# Reshaping an antibody against acylphosphatase

Our target was acylphosphatase from Planctomycetota: MNIPTVRYVVRFHGEVQGVGFRANALSQSAGLAVRGFVRNESDGSVQLDVVGVERDLRELVARIEASMKPNIDYQETEKLPSEDRPDEFRIRFS

Our starting antibody Fv, numbered sequentially along each chain, was: VH: EVQLVQSGAEVKKPGSSVKVSCKASGGTFRKLLISWVRQAPGQGLEWMGAILPIRRTTNYAQKFQGRVTITADESTSTAYMELSSLRSEDTAVYYCARSNMMVNSATYWGQGTLVTVSS VL: NFMLTQPHSVSESPGKTVTISCTRSSGSIQYNDVQWYQQRPGSAPTTVIYENDKRPSGVPDRFSGSIDSSSNSASLTISGLKTEDEADYYCQSSERPSYSWIFGGGTKLTVL

Modelled complex:
């Protein structure tokens, strides 16, 4: 598995906690090879922290935006060097 | 068609200040990133700073820190850029530009405002 | 901070293809999206490419953008050149978390 990967850290702001955002993000990852987590943050935002090929990461973010558009006021995306992670994408609480 | 309409051209004396306005239509103003960019005659584009009204944050290029103030009035959907202590080198066309803080958002530009600094 | 370097000018005949380069001096090109702007004489810039390779609505598909991590550069490619494409072209990238914009020096495209 030597396909180049990248890391996205996306922070979603708005009415994003307590509305099924994280469960929706999991559902939207179907068919995408992404690794990482989605987590509520103490400032009321939701953080998506994922590694994968960039096309899959762009697709995941687009699906989340489309499905949660009424709840998102704005978002911030940081692209970072990839890192090793377990082959899973999950909700994280800490 | 998104529109950014800027205030008209100005002639200023050295040492004075100028305040350029940028009225946005289309989209939700407080969610826009409004950037200010200038272009001296025959020169390239130079970023001055930006404002994101929803976070109440501004950021300025180091070159302009202390001379530039960028503000926004959400009630009129208007951003402002004020440059103080003007010099002849500040003669330029000043542009506002907008983008959303979402992916898939292209930048849109205002028409530009010529500011001439001469004695 | 980084610089973006563009050729000062390029020229090509109508109907042909031109590529304008934009080389990043430090840090990897792949981590900050590249925009391309067209500026005709006397006019404001307009966006022809954003997020490395996307076209805004109304921009013809003969405009394309790409990045190359090995050369640390972005490219704007214009195929089927028309005389109306004659303009200055600027690349731009940003730096986080400040959202500072860095522009290339601009490239004058002449269509002969």
């Amino acid at each position: 598995m030597n396909i180049p990967t990248v890391r996205y850290v996306v922070r979603f702001h708005g009415e994003v906690q307590g509305v099924g955002f994280r469960a929706n993000a999991l559902s939207q990852s179907a068919g995408l090879a992404v690794r990482g987590f989605v987590r509520n943050e103490s400032d009321g935002s939701v953080q998506l922290d994922v590694v994968g090929v960039e096309r899959d990461l762009r697709e995941l973010v687009a699906r989340i935006e489309a499905s949660m558009k009424p709840n998102i006021d704005y978002q911030e995306t940081e692209k970072l060097p990839s890192e090793d992670r377990p082959d899973e994408f999950r909700i994280r609480f800490s | 068609e998104v529109q950014l309409v800027q205030s008209g051209a100005e002639v200023k004396k050295p040492g004075s200040s100028v305040k350029v306005s940028c009225k946005a239509s289309g989209g939700t103003f407080r969610k826009l990133l409004i950037s200010w960019v200038r272009q001296a005659p025959g020169q390239g584009l130079e970023w001055m700073g930006a404002i994101l009204p929803i976070r109440r944050t501004t950021n300025y290029a180091q070159k302009f820190q202390g001379r530039v103030t960028i503000t926004a009035d959400e009630s009129t959907s208007t951003a402002y850029m004020e440059l103080s202590s003007l010099r002849s080198e500040d003669t330029a066309v000043y542009y506002c530009a907008r983008s959303n803080m979402m992916v898939n958002s292209a930048t849109y530009w205002g028409q530009g405002t010529l500011v001439t600094v001469s004695s | 901070n980084f610089m973006l370097t563009q050729p000062h000018s390029v020229s090509e005949s109508p109907g042909k293809t031109v590529t304008i380069s934009c080389t990043r001096s430090s840090g990897s090109i792949q981590y900050n999206d590249v925009q391309w702007y067209q500026q005709r004489p006397g006019s404001a810039p307009t966006t022809v490419i954003y997020e490395n390779d996307k076209r805004p609505s109304g921009v013809p598909d003969r405009f394309s953008g790409s990045i190359d991590s090995s050369s640390n550069s972005a490219s704007l490619t214009i195929s089927g050149l028309k005389t109306e494409d004659e303009a200055d072209y600027y690349c731009q990238s940003s730096e986080r978390p400040s959202y500072s914009w860095i522009f290339g020096g601009g490239t004058k495209l002449t269509v002969l």

Every structure and effect here was computed rather than measured, with designs compared through their predicted interfaces.

## 1. Heavy K31N + light Y99I

For heavy K31N + light Y99I, the model expected binding to fall. In our starting parent, heavy K31 formed a salt bridge with target D73, and light Y99 hydrogen-bonded to target E76. The mutant could not be placed reliably, but losing lysine's charge and tyrosine's hydroxyl plausibly hurt beside these acids. We kept the parent.

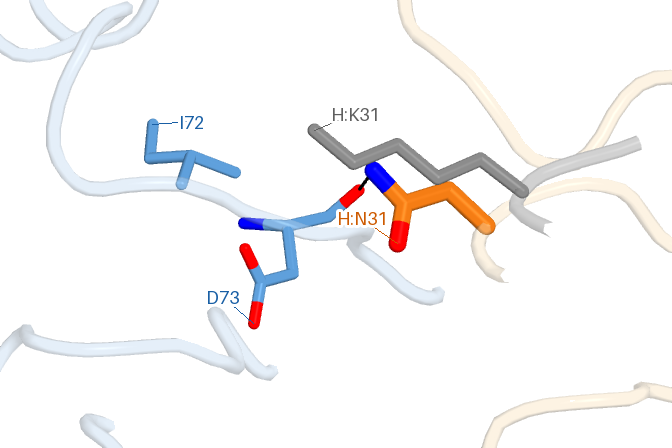
Heavy K31N is shown near target I72 and D73, with the old side chain gray, the new one orange and target residues blue. Here and below, any dashes link polar atoms that lie close in one sampled model; the text follows the consensus of the predictions, so the two can differ.

## 2. Heavy M101G + light Q30L + D33E + D53I

Heavy M101G + light Q30L + D33E + D53I was expected to lower affinity sharply. In the parent, heavy M101 paired backbones with target Q75, light Q30 grazed target K79, and light D33 and D53 formed salt bridges with target K79 and R58, respectively. Glycine loosens a backbone, glutamate lengthens an acid's reach, and isoleucine has no charge. Without a dependable mutant structure, any of these could have mattered.

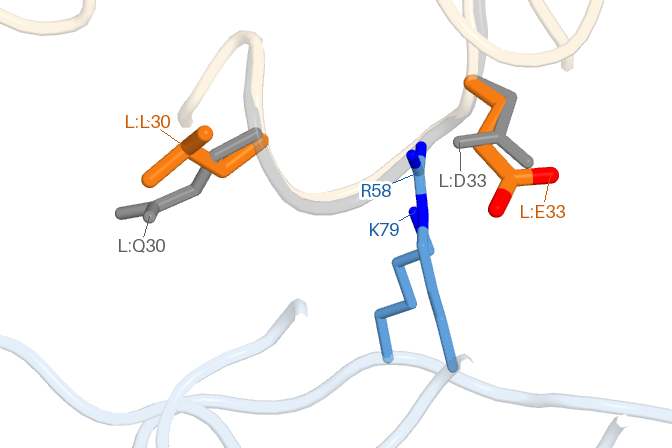
Light D33E + Q30L appears with target R58 and K79, the mutant laid onto the parent's pose.

## 3. Heavy V103L + light S100P

According to the model, heavy V103L + light S100P increased binding. Valine had rested against target V61 and E65. Leucine kept the contact with target V61 and made a backbone hydrogen bond to target E65. Light position 100 had no lasting target contact either way. Perhaps the longer aliphatic side chain suited the helix, though other contacts changed too and neither substitution was tested alone. This became our parent.

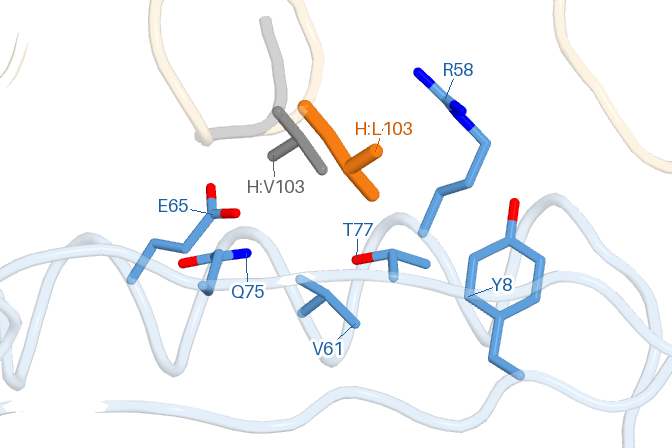
Heavy V103L is shown among target Y8, R58, V61, E65, Q75 and T77.

## 4. Heavy I54H + N104Y

Predicted binding with heavy I54H + N104Y worsened. Histidine replaced isoleucine's packing against target D73 with a hydrogen bond, while heavy position 104 went from brushing target R58 to brushing target T77. The antibody shifted, and light P97 left target T77 and E78. The new contacts apparently did not repay the lost packing, and the parent stayed.

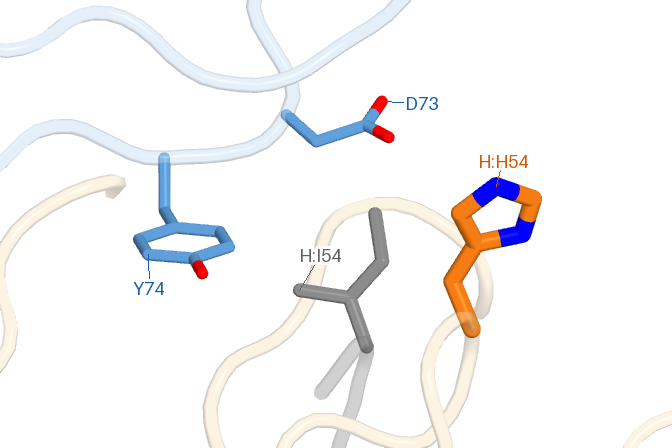
Heavy I54H appears beside target D73 and Y74.

## 5. Heavy N100W + light D33S

The predicted effect of heavy N100W + light D33S was strongly unfavorable. Heavy N100 had no stable partner on the target. Light D33 lay near the like-charged target E54, but also formed the salt bridge with target K79. Losing that bridge may have outweighed any relief from repulsion, or tryptophan may have crowded CDR-H3; the mutant's placement was too uncertain to say.

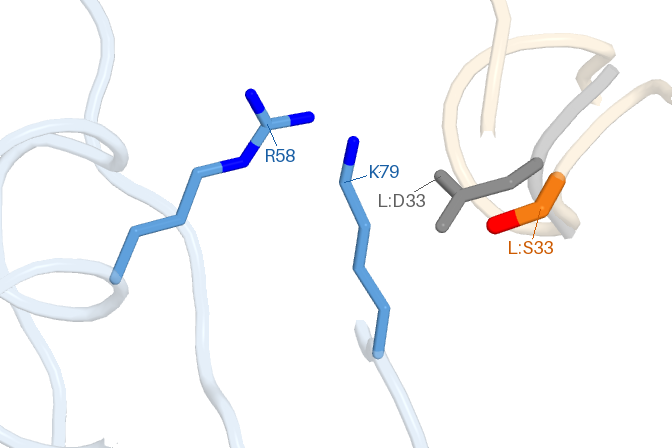
Light D33S is drawn with target R58 and K79.

## 6. Heavy L52F + T107S

After heavy L52F + T107S, the binder showed a computed gain in affinity over the parent. At heavy position 52, in CDR-H2, both side chains lay against target Y74, but now the antibody shifted so that heavy I54 and L103 joined in. An aromatic ring plausibly gave that tyrosine a broader surface to rest on. Heavy position 107 never steadily engaged the target, though it could have contributed indirectly. We carried both substitutions forward.

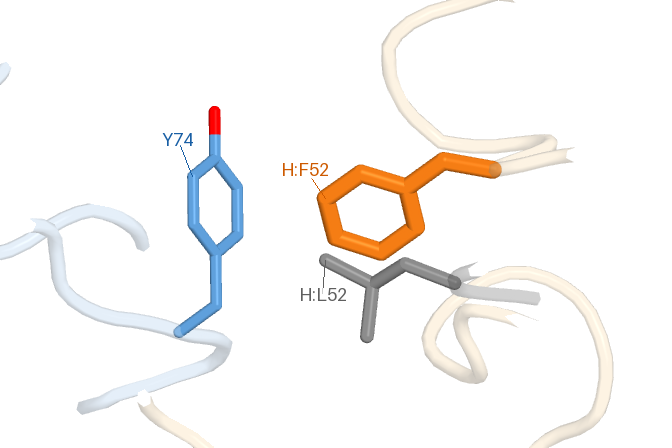
Heavy L52F is shown beside target Y74.

## 7. Heavy N104F + light K54F

For heavy N104F + light K54F, the model expected binding to fall steeply. Locally, that was surprising: light position 54 traded a like-charge encounter with target R58 for packing against it. But heavy F104 only skimmed target T77, heavy M101 lost its backbone bond to target Q75, and heavy L103 left target Y74. Those losses elsewhere may have decided the matter.

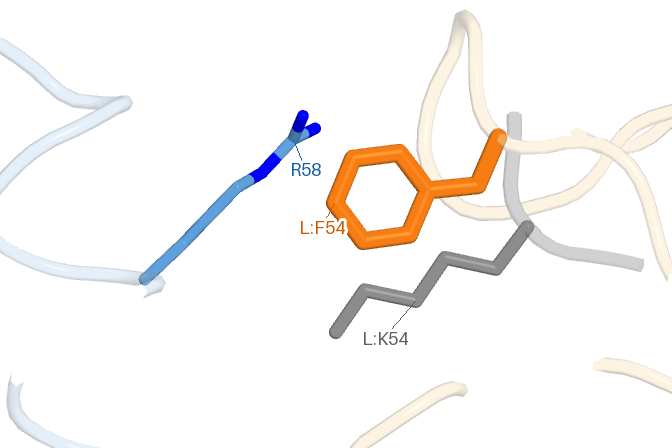
Light K54F appears with target R58.

## 8. Heavy K31R + I54V + light D33S + Y99H

Heavy K31R + I54V + light D33S + Y99H was expected to lower affinity greatly. Arginine preserved the charge facing target D73, but valine shortened a side chain that had covered target D73 and Y74. Serine removed the acid paired with target K79, and histidine replaced the hydrogen-bond partner of target E76. No trustworthy arrangement emerged, so we could not apportion the loss.

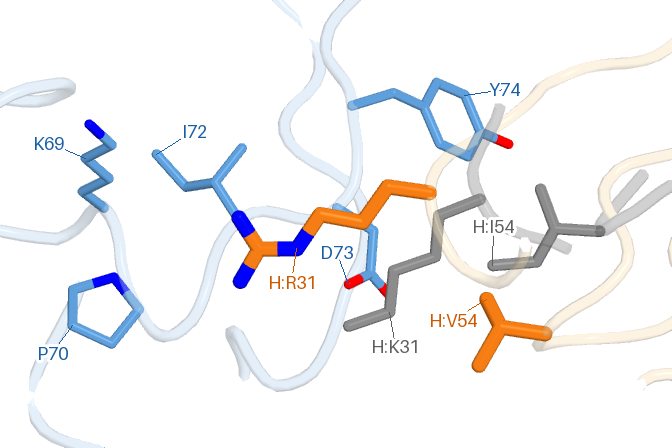
Heavy K31R + I54V is shown with target K69, P70, I72, D73 and Y74.

## 9. Heavy K31R + R55M

According to the model, heavy K31R + R55M decreased binding substantially. Heavy R31 retained the salt bridge to target D73 and added a hydrogen bond to the backbone of target P70. Heavy M55 still leaned on target Y74 but could not replace arginine's salt bridge to target E76. That missing charge was the likelier cause, although the substitutions were not separated.

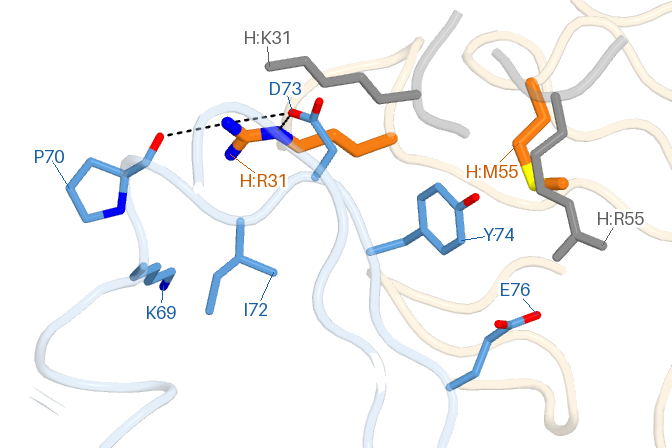
Heavy K31R + R55M appears with target K69, P70, I72, D73, Y74 and E76.

## 10. Heavy F52L + light K54F

Modelled binding with heavy F52L + light K54F worsened. Light F54 again settled against target R58, and the restored leucine still reached target Y74. However, heavy L103 lost that tyrosine, and light D33 came near the like-charged target E54. This fitted a preference for phenylalanine at heavy position 52, without proving it. Mutant 6 remained the parent.

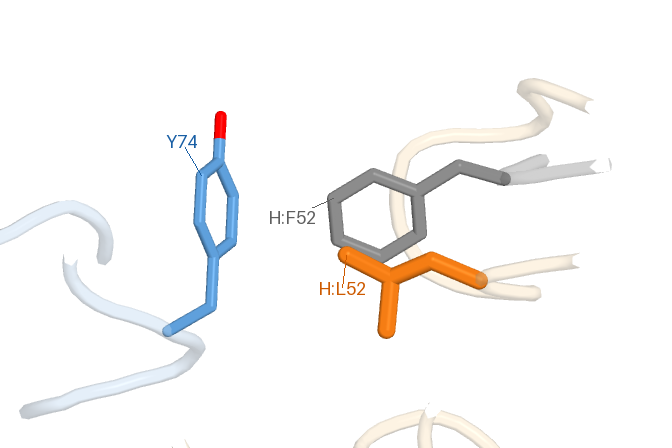
Heavy F52L is drawn beside target Y74.

## 11. Heavy S99R + N104F

The predicted effect of heavy S99R + N104F was favorable. Heavy position 99 had no persistent target contact before or after. Yet the antibody shifted, and heavy F104, unlike the asparagine, lay against target R58 and A62, while heavy M102 met target E65 and I72. Recall that the same phenylalanine missed this helix in mutant 7. Its value seemed to depend on context, with arginine perhaps reshaping the loop. This became our parent.

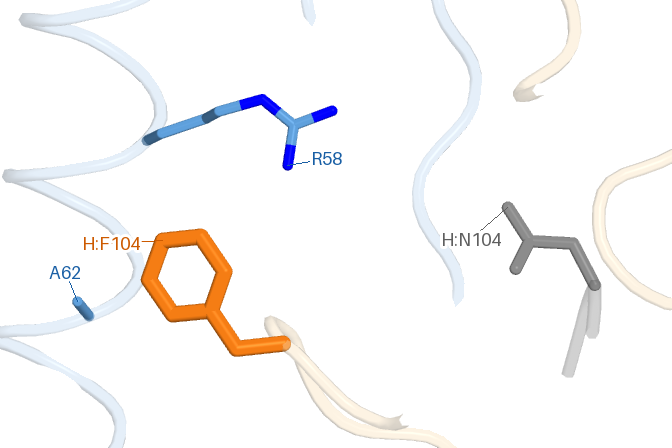
Heavy N104F appears with target R58 and A62, the old binder laid onto the new pose.

## 12. Heavy N100R + L103I + A106E + light K54F

After heavy N100R + L103I + A106E + light K54F, the binder showed a predicted gain in affinity. Heavy I103 kept leucine's helix contacts and added packing against target E65, while heavy positions 100 and 106 remained without firm target partners. Light F54 covered target R58, which gained a salt bridge with light D53 and exchanged its bridge to light E51 for a backbone hydrogen bond.

Aromatic and acidic neighbors generally suit an arginine. Still, light K54F had also appeared in losing mutants, so any benefit probably depended on its surroundings. All four substitutions went forward.

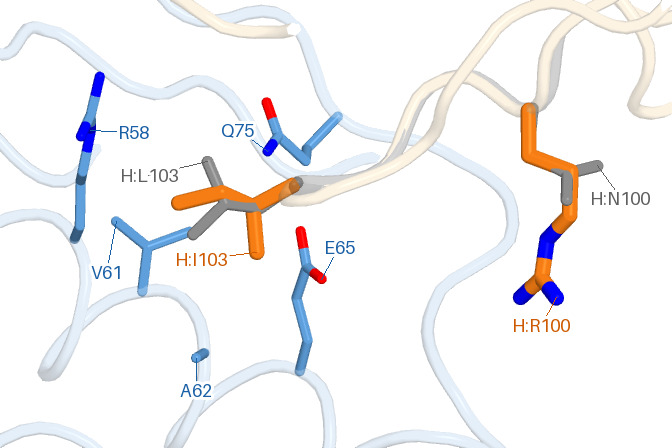
Heavy L103I + N100R is shown with target R58, V61, A62, E65 and Q75.

## 13. Heavy I103Y + light Y31E + N52P + P97I

For heavy I103Y + light Y31E + N52P + P97I, the model expected a large fall in binding. Heavy Y103 kept its backbone bond but lost the helix packing, perhaps through excess bulk. Light E31 held target K79 but gave up target L80 and P81. Light P52 merely grazed target R58, and light I97 reached target Q75. As the antibody shifted, the salt bridges from light D33 and D53 also disappeared.

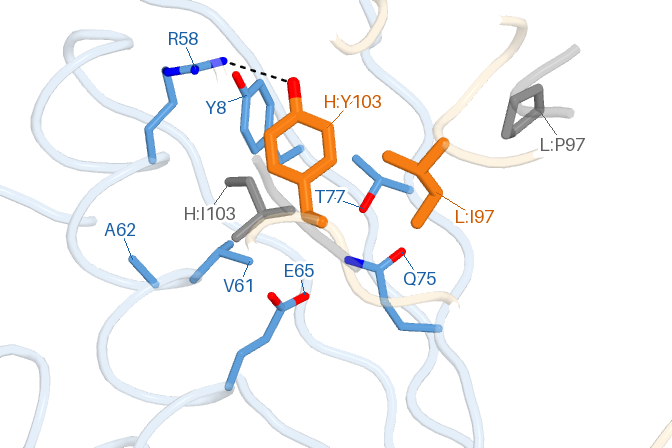
Heavy I103Y + light P97I appears with target Y8, R58, V61, A62, E65, Q75 and T77.

## 14. Heavy R55S + light Y31H + F54G + R96K

Heavy R55S + light Y31H + F54G + R96K was expected to lower affinity markedly. Serine lost the salt bridge to target E76 and scarcely reached target Y74, while glycine abandoned target R58. Light H31 kept contact with target L80 and P81 and paired backbones with target K79; light position 96 stayed disengaged. The shortening at heavy 55 and light 54 therefore looked most costly.

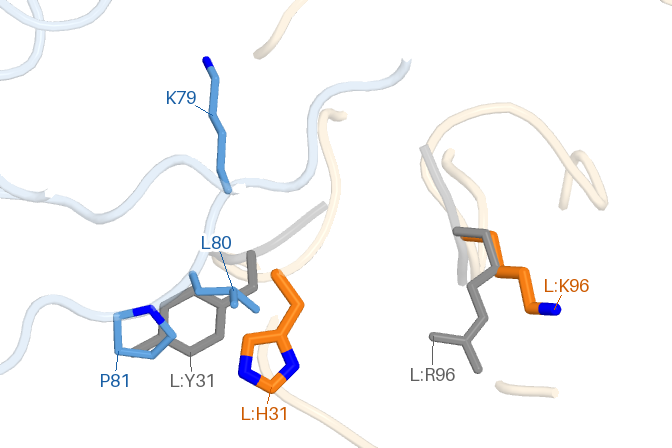
Light Y31H + R96K is shown with target K79, L80 and P81, the old binder laid onto the new pose.

## 15. Heavy M101N + light Y31E

According to the model, heavy M101N + light Y31E decreased binding severely. Heavy M101 had rested on target E76 beside its backbone bond, and light Y31 had spanned target K79, L80 and P81. Smaller polar side chains presumably covered these surfaces poorly, though the model found no convincing placement to inspect.

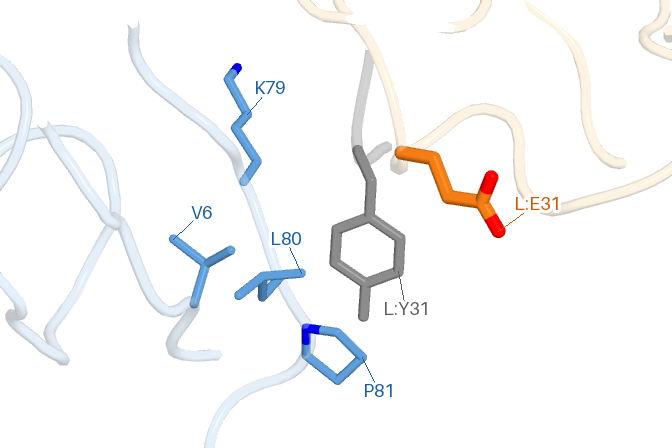
Light Y31E appears with target V6, K79, L80 and P81, the mutant laid onto the parent's pose.

## 16. Heavy F104D + light D53E + F54Q + S98H

Predicted binding with heavy F104D + light D53E + F54Q + S98H worsened greatly. Aspartate surrendered the ring's packing against target R58 and A62. Light E53 lost the salt bridge to target R58 despite keeping its charge, hinting that geometry mattered. Light Q54 still lay against that arginine, while light position 98 lost only a faint contact with target E76. The parent stayed.

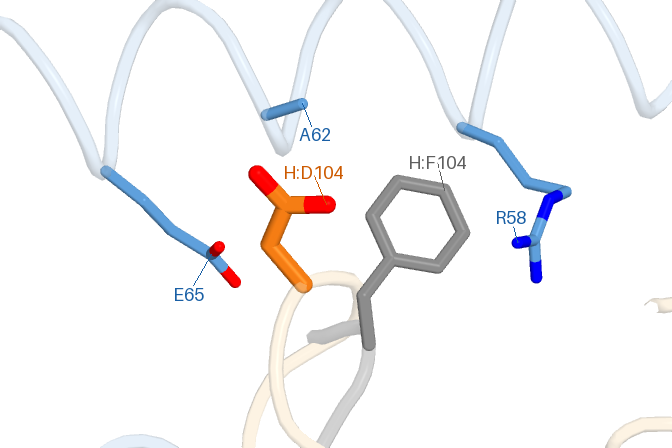
Heavy F104D is drawn with target R58, A62 and E65.

## What the predictions favored

The best design was mutant 12, with a confidently modelled interface and far better predicted binding than the start. It carried heavy L52F + S99R + N100R + V103I + N104F + A106E + T107S and light K54F + S100P.

Its sequence was: VH: EVQLVQSGAEVKKPGSSVKVSCKASGGTFRKLLISWVRQAPGQGLEWMGAIFPIRRTTNYAQKFQGRVTITADESTSTAYMELSSLRSEDTAVYYCARRRMMIFSESYWGQGTLVTVSS VL: NFMLTQPHSVSESPGKTVTISCTRSSGSIQYNDVQWYQQRPGSAPTTVIYENDFRPSGVPDRFSGSIDSSSNSASLTISGLKTEDEADYYCQSSERPSYPWIFGGGTKLTVL

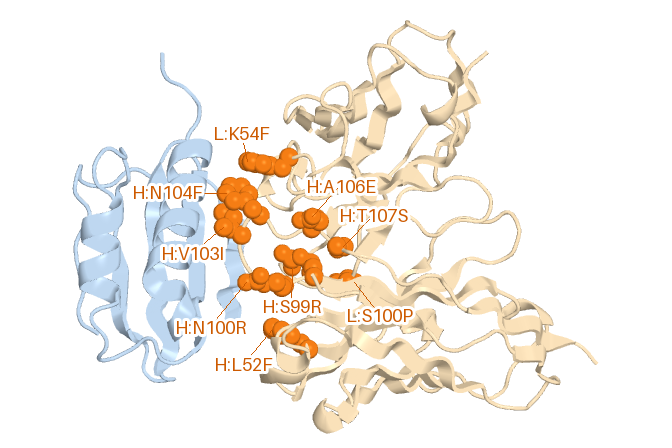
The final complex shows the target pale blue and the binder pale orange, with side chains that differ from the start as orange spheres.

So what did this target want? Substitutions always came in groups, so these preferences were inferred. On the target helix from R58 to E65, the predictions favored nonpolar CDR-H3 side chains: methionine at heavy 102, a branched aliphatic at heavy 103, and phenylalanine at heavy 104, provided it reached the helix. Along the target strand, they favored the backbone pairing of heavy M101 with target Q75, heavy F52 and I54 around target Y74, and a ring at light 31 over target K79 to P81.

Around that packing, they favored complementary charges: positive at heavy 31 and 55 for target D73 and E76, and aspartates at light 33 and 53 for target K79 and R58. Light F54 suited target R58 in the final setting but guaranteed no gain. The predictions argued against combinations that removed those salt bridges, put tyrosine at heavy 103, or traded broad packing side chains for small or polar ones.